# Reading the interface between a minibinder and UBC9

The starting design is an 85-residue helical minibinder that lays its first two helices against UBC9, the SUMO-conjugating enzyme, here from an ecdysozoan. All structures and binding effects come from computer models of the interface, and none has been measured.

Target sequence: MSGIAAGRLAEERKHWRKDHPFGFIAKPVKNADGTLNLFNWECAIPGRKDTIWEGGLYRIRMLFKDDFPSTPPKCKFEPPLFHPNVYPSGTVCLSLLDENKDWKPSISIKQLLIGIQDLLNHPNIEDPAQAEAYQIYCQNRAEYEKRVKKEAVKYAAELVQKQMLE

Starting binder: RFSLRIVDRLLATVRRKIKRARETGSDDTRETLIEHARSLLSSAAQQLERAERSGSGSSRSRRRTRRHVRAAARELRDLLREFAQ

Co-folded model of the target and the binder:
Amino acid sequence: MSGIAAGRLAEERKHWRKDHPFGFIAKPVKNADGTLNLFNWECAIPGRKDTIWEGGLYRIRMLFKDDFPSTPPKCKFEPPLFHPNVYPSGTVCLSLLDENKDWKPSISIKQLLIGIQDLLNHPNIEDPAQAEAYQIYCQNRAEYEKRVKKEAVKYAAELVQKQMLE
Amino acid sequence: RFSLRIVDRLLATVRRKIKRARETGSDDTRETLIEHARSLLSSAAQQLERAERSGSGSSRSRRRTRRHVRAAARELRDLLREFAQ
């Protein structure tokens, strides 16, 4: 068991519990025996105010490996989100989450979640992860916005908050 | 509606993933890149199939795009064989 990864993740949890952005959720899952699994976090990202994502709270799982923070976590929307840079599996395609691009060991869980929130309203057309949302985004912006607003209603923050408290 | 340009964009991303997978020394990174390439290739193939059913684009453009999908599939298959040892 990696002491460096576990130690860093314990510090991330400590900092998150003291101070985190309003509306965001990030917590390690509990094992069957009641102990915390610091390598598997249940998170949620609110849609930013004044964007078409507003009102939604989008569940995302962070999965860390034993060599964290040398490598970034795998981040998956569960269920998969309608977004050009989200794979059909739910996995997020973002340079901040790429060891060979913008990931740095100093990047915090908070910075990652904020970066993913920013990605929601700023799709990267150079690096598509799925066909449907990408096609609609590129060819019919009005339809794209309609589909995103349906996501915000489907994942209304009040509903998602209650689900995550259970 | 169905655009062959979208298929070409997805294929470009697939080829970049394959190139990175060949170059990385990390087995975990390679497997992740292969997983994503396979998913994107499947998406590209599905979009091409829809374009073929709807008659989108010219017959020549659809044939060219089909060749590109098949080439990417071969590259991915070769990559899997190379690292399956």

Along the binder's first helix, Ile6, Arg9 and Leu10 cover a patch formed by the target's Pro128, Ala131, Tyr134 and Gln135. Further on, binder Arg16 pairs with target Asp127, Lys17 hydrogen-bonds to Tyr87, and Arg20 pairs with Asp98. From the second helix, His36 and Leu40 rest on target Tyr87, Gln47 meets Ala131, and Asp28 reaches Lys65. At the binder's N-terminus, Arg1 and Ser3 hydrogen-bond to target Gln135 and Gln139, respectively.

## 1. Arg1Met, Ser3Leu and Gln47Leu

Together, Arg1Met, Ser3Leu and Gln47Leu are predicted to strengthen binding. Met1 lies against target Cys138, and its backbone hydrogen bond goes to Gln139 instead of Gln135. Leu3 gives up serine's hydrogen bond, and both new leucines only graze the target. Meanwhile, binder Ile6 gains contact with Gln139, Leu10 with Tyr134, and Lys17 with Asp127. More nonpolar cover on the target helix may explain the gain, though no single change can take the credit. This becomes the working design.

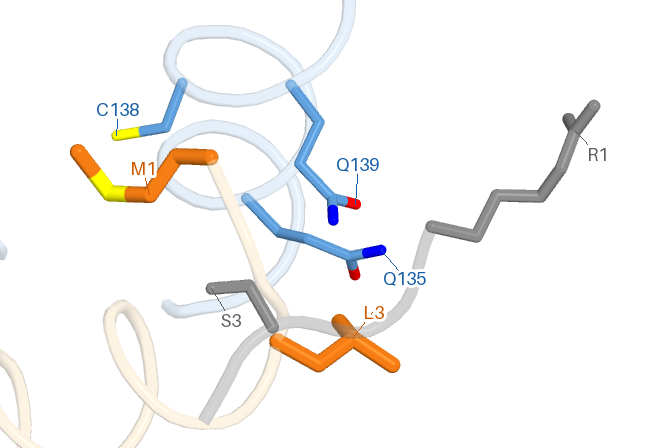
Arg1Met and Ser3Leu near target Gln135, Cys138 and Gln139, with the old binder laid onto the new pose, old side chains in gray, new ones in orange and target residues in blue. The close-ups each come from a single predicted structure, whose polar contacts are dashed; some don't hold up in repeat predictions, and the text doesn't count them.

## 2. Asp28Trp

For Asp28Trp, the predicted call is reduced binding. This second-helix aspartate forms a salt bridge with target Lys65, whereas tryptophan leans on Lys65 and Lys74 without balancing their charge. Binder Leu10 also loses Tyr134, and Thr13 loses Pro128, suggesting that the bulky ring disturbs the seating of the first helix. Asp28 stays.

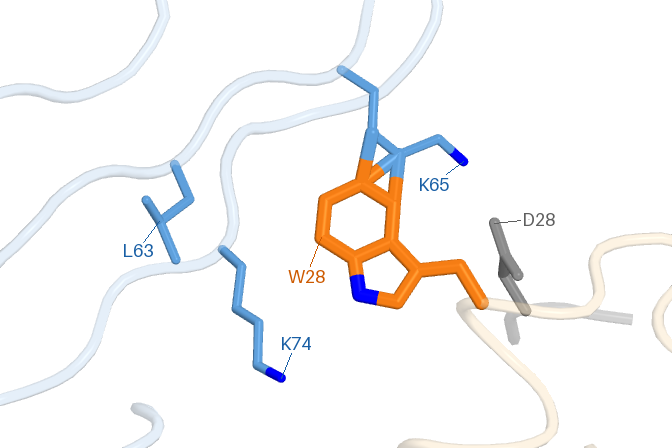
Asp28Trp beside target Leu63, Lys65 and Lys74.

## 3. Thr13Tyr, Arg16Phe and Leu47Met

With Thr13Tyr, Arg16Phe and Leu47Met, predicted affinity stands far below that of the working design. The variant finds no reliable placement, so its contacts cannot be read. In the working design, Thr13 sits against target Pro128, Arg16 hydrogen-bonds to the Glu126 backbone, and Leu47 makes only glancing contact. Aromatic rings may crowd that acidic loop, but the effects cannot be separated, and all three changes are dropped.

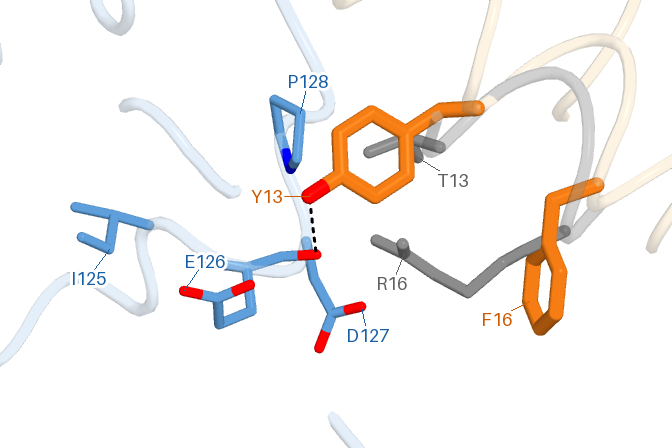
Thr13Tyr and Arg16Phe with target Ile125, Glu126, Asp127 and Pro128.

## 4. Ile6Asn

With Ile6Asn, modelled binding deteriorates sharply. Isoleucine spans target Tyr134, Gln135, Cys138 and Gln139, while asparagine reaches only Tyr134 and Gln135. Binder Met1 loses its hold on Cys138 and Gln139 too, and new contacts from Phe2 and Arg9 do not compensate. An amide is probably costly to strip of water and press against this surface. Ile6 is kept.

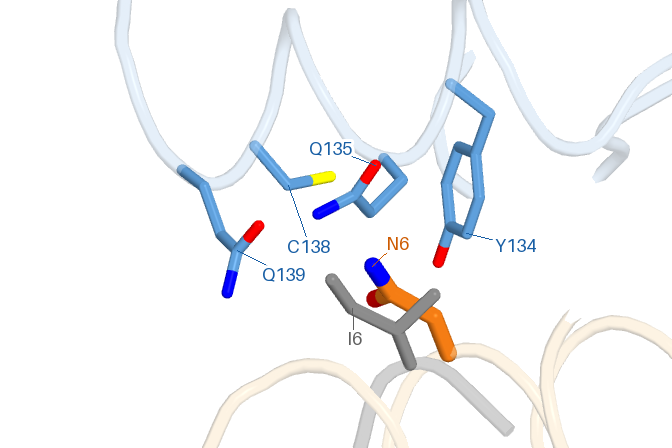
Ile6Asn against target Tyr134, Gln135, Cys138 and Gln139.

## 5. Leu3Met, Arg20Gln and Arg50Leu

For the binder carrying Leu3Met, Arg20Gln and Arg50Leu, computed association is less favorable than for the working design. Met3, like leucine, only brushes the target. Gln20 gives up the salt bridge to target Asp98, though it also removes a positive charge near Lys101. Leu50, on the second helix, cannot make arginine's hydrogen bond to Gln135. The lost polar contacts are possible causes, but this variant cannot distinguish among the changes, and none is retained.

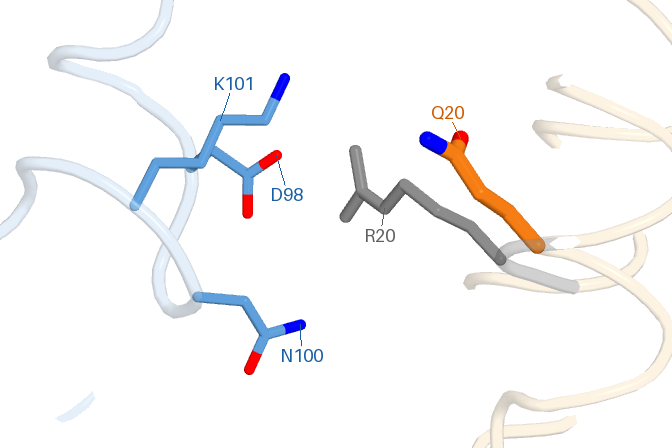
Arg20Gln near target Asp98, Asn100 and Lys101.

## 6. Lys17His

The Lys17His variant looks like an improvement in the models. Histidine keeps the hydrogen bond to target Tyr87 but loses the salt bridge to Asp127. Elsewhere, binder Arg9 gains a hydrogen bond to Tyr134 and Arg20 no longer sits close to Lys101, while Leu10 loses Tyr134 and Thr13 loses Pro128. Given this mixed exchange, my tentative reading is that a compact ring suits Tyr87 better than a flexible, charged chain. His17 joins the working design.

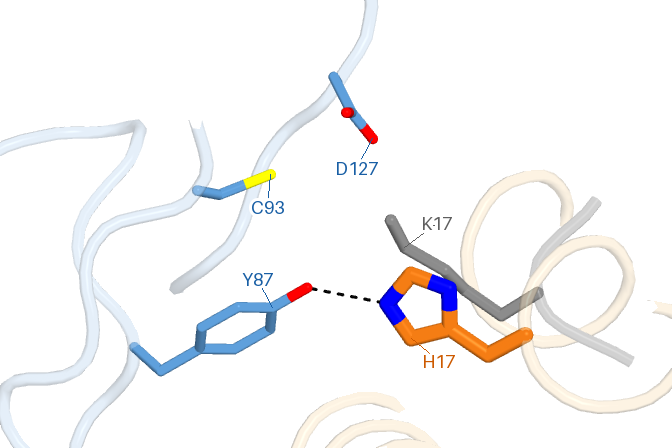
Lys17His among target Tyr87, Cys93 and Asp127.

## 7. Arg9Leu

In the computational screen, Arg9Leu is predicted to weaken binding. Arginine both lies along target Tyr134 and hydrogen-bonds to it, whereas leucine offers only the packing. Binder Arg50 also loses its bond to Gln135. This first-helix position may prefer a long side chain with a polar tip, so Arg9 remains.

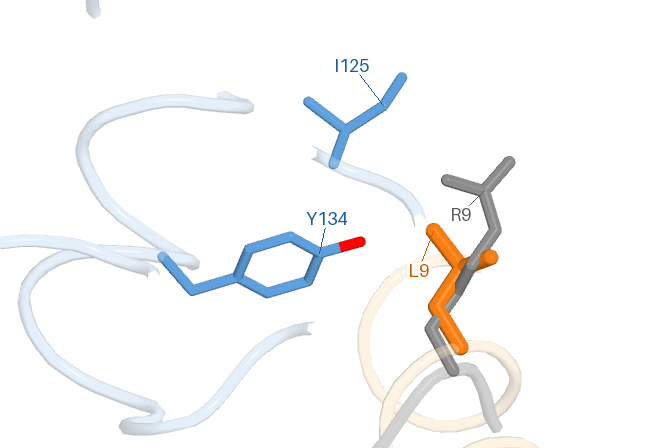
Arg9Leu beside target Ile125 and Tyr134.

## 8. Arg50Glu

The prediction for Arg50Glu is essentially no effect on binding. Glutamate drops the hydrogen bond to target Gln135 and finds no lasting partner. An exposed hydrogen bond often earns little because water can replace it, which may be the case here. The working design keeps Arg50.

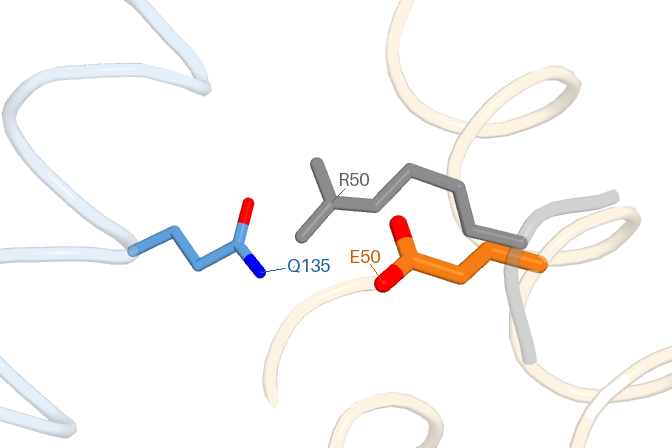
Arg50Glu near target Gln135.

## 9. Ser43Gly

After Ser43Gly, predicted affinity stands above that of the working design. Both residues make only marginal contact with target Ala131, and the gains appear around them: binder Leu10 recovers Tyr134, Leu40 meets Gln130, and Leu47 settles on Gln135. Glycine usually costs a helix some stability, but removing the side chain seems to let the second helix sit more snugly. Gly43 is carried forward.

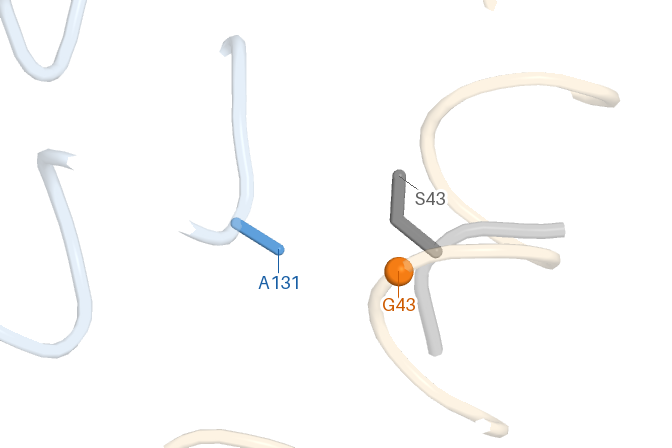
Ser43Gly opposite target Ala131.

## 10. Ile6Val

With Ile6Val, modelled binding persists about unchanged. Valine holds target Tyr134 and Gln135 but falls short of Cys138 and Gln139. Binder Leu3 picks up Gln139, and Arg9 loses its hydrogen bond to Tyr134. Asparagine had the same shortened reach and fared far worse, so nonpolar character probably matters more than length. Ile6 stays.

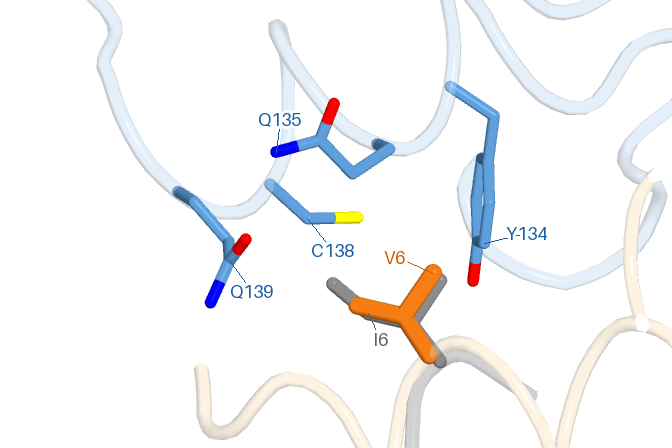
Ile6Val against target Tyr134, Gln135, Cys138 and Gln139.

## 11. Arg20Gln

With Arg20Gln alone, computed association is on par with the working design. The salt bridge to target Asp98 goes, as does binder Arg9's hydrogen bond to Tyr134, so neither appears essential. That argues against blaming Gln20 alone for variant 5, although the background has since changed. It also suggests that Arg9Leu costs something beyond that hydrogen bond. Arg20 is retained.

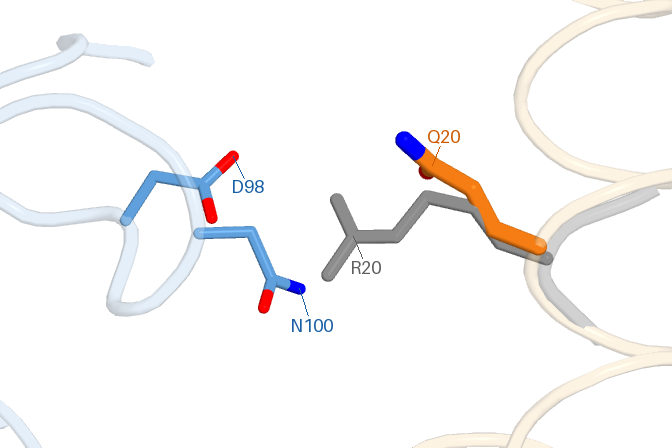
Arg20Gln near target Asp98 and Asn100.

## 12. Ile6Ser

Ile6Ser looks like a step backward in the predictions. Serine touches only target Tyr134, and binder Met1 comes away from Cys138 and Gln139, as it does with asparagine but not with valine. Arg9 loses its hydrogen bond, and new packing by Phe2, Leu40 and Leu47 is not enough. A nonpolar residue here may help seat the whole N-terminus. The change is discarded.

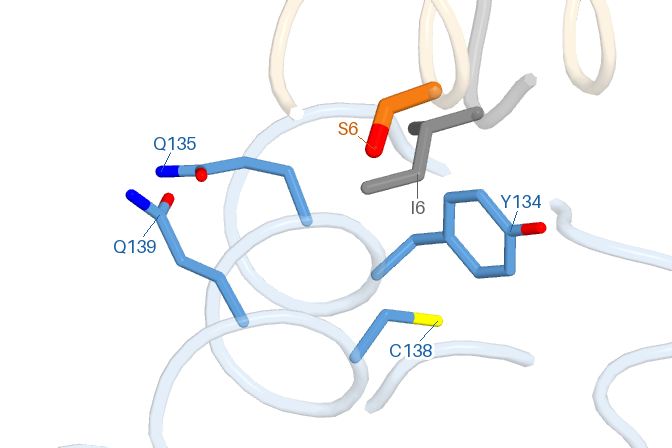
Ile6Ser against target Tyr134, Gln135, Cys138 and Gln139.

## 13. Ile6Val, Ser26Asn and Ala84Pro

Combining Ile6Val, Ser26Asn and Ala84Pro is predicted to leave binding about the same. Valine again has the shorter reach, with binder Leu3 taking up target Gln139. Positions 26 and 84 lie in binder loops and have no steady contact with UBC9 before or after. Arg9's hydrogen bond and His17's packing on Tyr87 lapse at no apparent net cost. The working design stands.

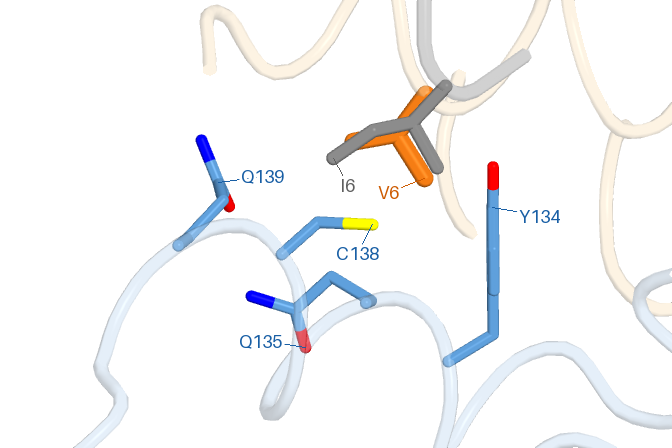
Ile6Val with target Tyr134, Gln135, Cys138 and Gln139.

## 14. Gly43Met

For Gly43Met, the predicted call is greatly reduced binding. Where glycine just skims target Ala131, methionine presses on Pro88, Gln130 and Ala131. Binder Leu3 and Leu40 gain contacts, but Leu10 loses Tyr134, His17 loses its packing on Tyr87, and Leu40 loses Gln130. Methionine probably acts as a wedge, adding contacts of its own while spoiling the surrounding fit. Gly43 stays.

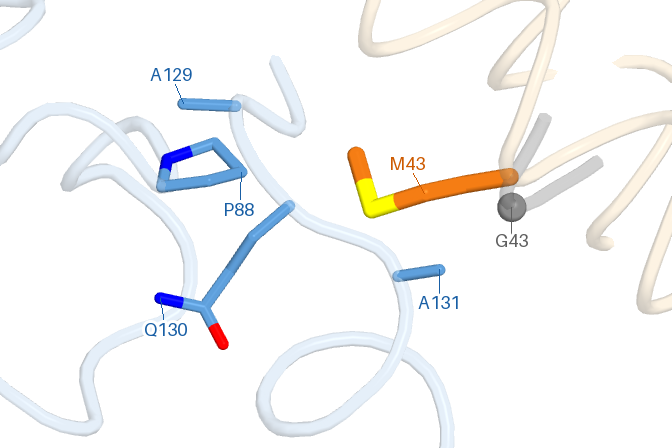
Gly43Met among target Pro88, Ala129, Gln130 and Ala131.

## 15. Leu10Lys, Arg20Leu and Ala44Val

With Leu10Lys, Arg20Leu and Ala44Val, expected affinity falls far below that of the working design, and the models give no trustworthy binding arrangement. Lysine puts a charge where leucine covers target Pro128, Ala131 and Tyr134. Valine adds bulk beside Ala131, and Leu20 cannot pair with Asp98. A buried charge and crowding are both plausible causes, but neither is isolated. The changes are dropped.

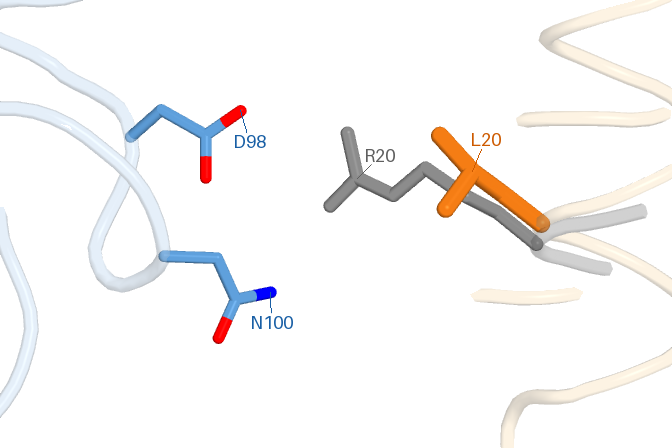
Arg20Leu near target Asp98 and Asn100, with the variant laid onto the earlier design's pose.

## The resulting design and what UBC9 favors

The best design is variant 9, carrying Arg1Met, Ser3Leu, Lys17His, Ser43Gly and Gln47Leu. It is predicted to bind far better than the starting design, with a confidently modelled interface.

Final binder: MFLLRIVDRLLATVRRHIKRARETGSDDTRETLIEHARSLLSGAAQLLERAERSGSGSSRSRRRTRRHVRAAARELRDLLREFAQ

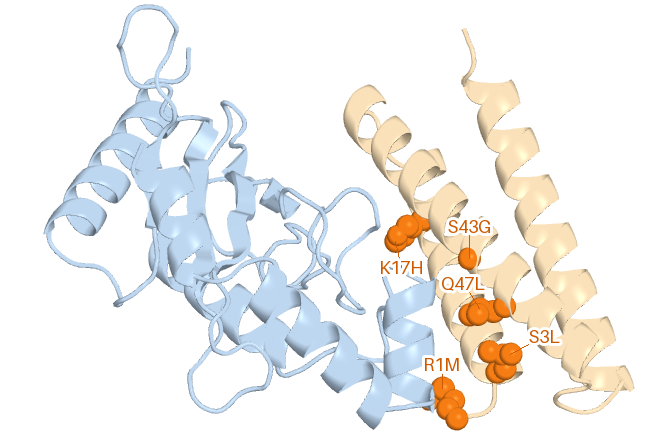
The whole final complex, with the target in pale blue, the binder in pale orange and side chains that differ from the start as orange spheres.

The predictions favor close, largely nonpolar cover of the target surface from Pro128 to Gln139. Binder position 6 wants isoleucine or valine. Met1 on Cys138, Leu10 on Pro128, Ala131 and Tyr134, Leu40 on Ala129 and Gln130, and Leu47 on Gln135 complete that cover, though none is varied alone. Position 43, opposite Ala131, does best with no side chain.

Around this patch, the models prefer arginine to leucine at position 9, against Tyr134, and histidine to lysine at position 17, against Tyr87. Binder His36 also engages target Tyr87, Ser89 and Thr91, and Arg16 pairs with Asp127, although their individual worth is untested. Arg20 and Arg50 each tolerate a polar replacement.

The changes to avoid, on these predictions, are asparagine or serine at position 6, tryptophan in place of Asp28, and bulk at position 43. Aromatic rings at 13 and 16, a charge at 10 and a larger residue at 44 also deserve caution, though they fare badly only as parts of combinations.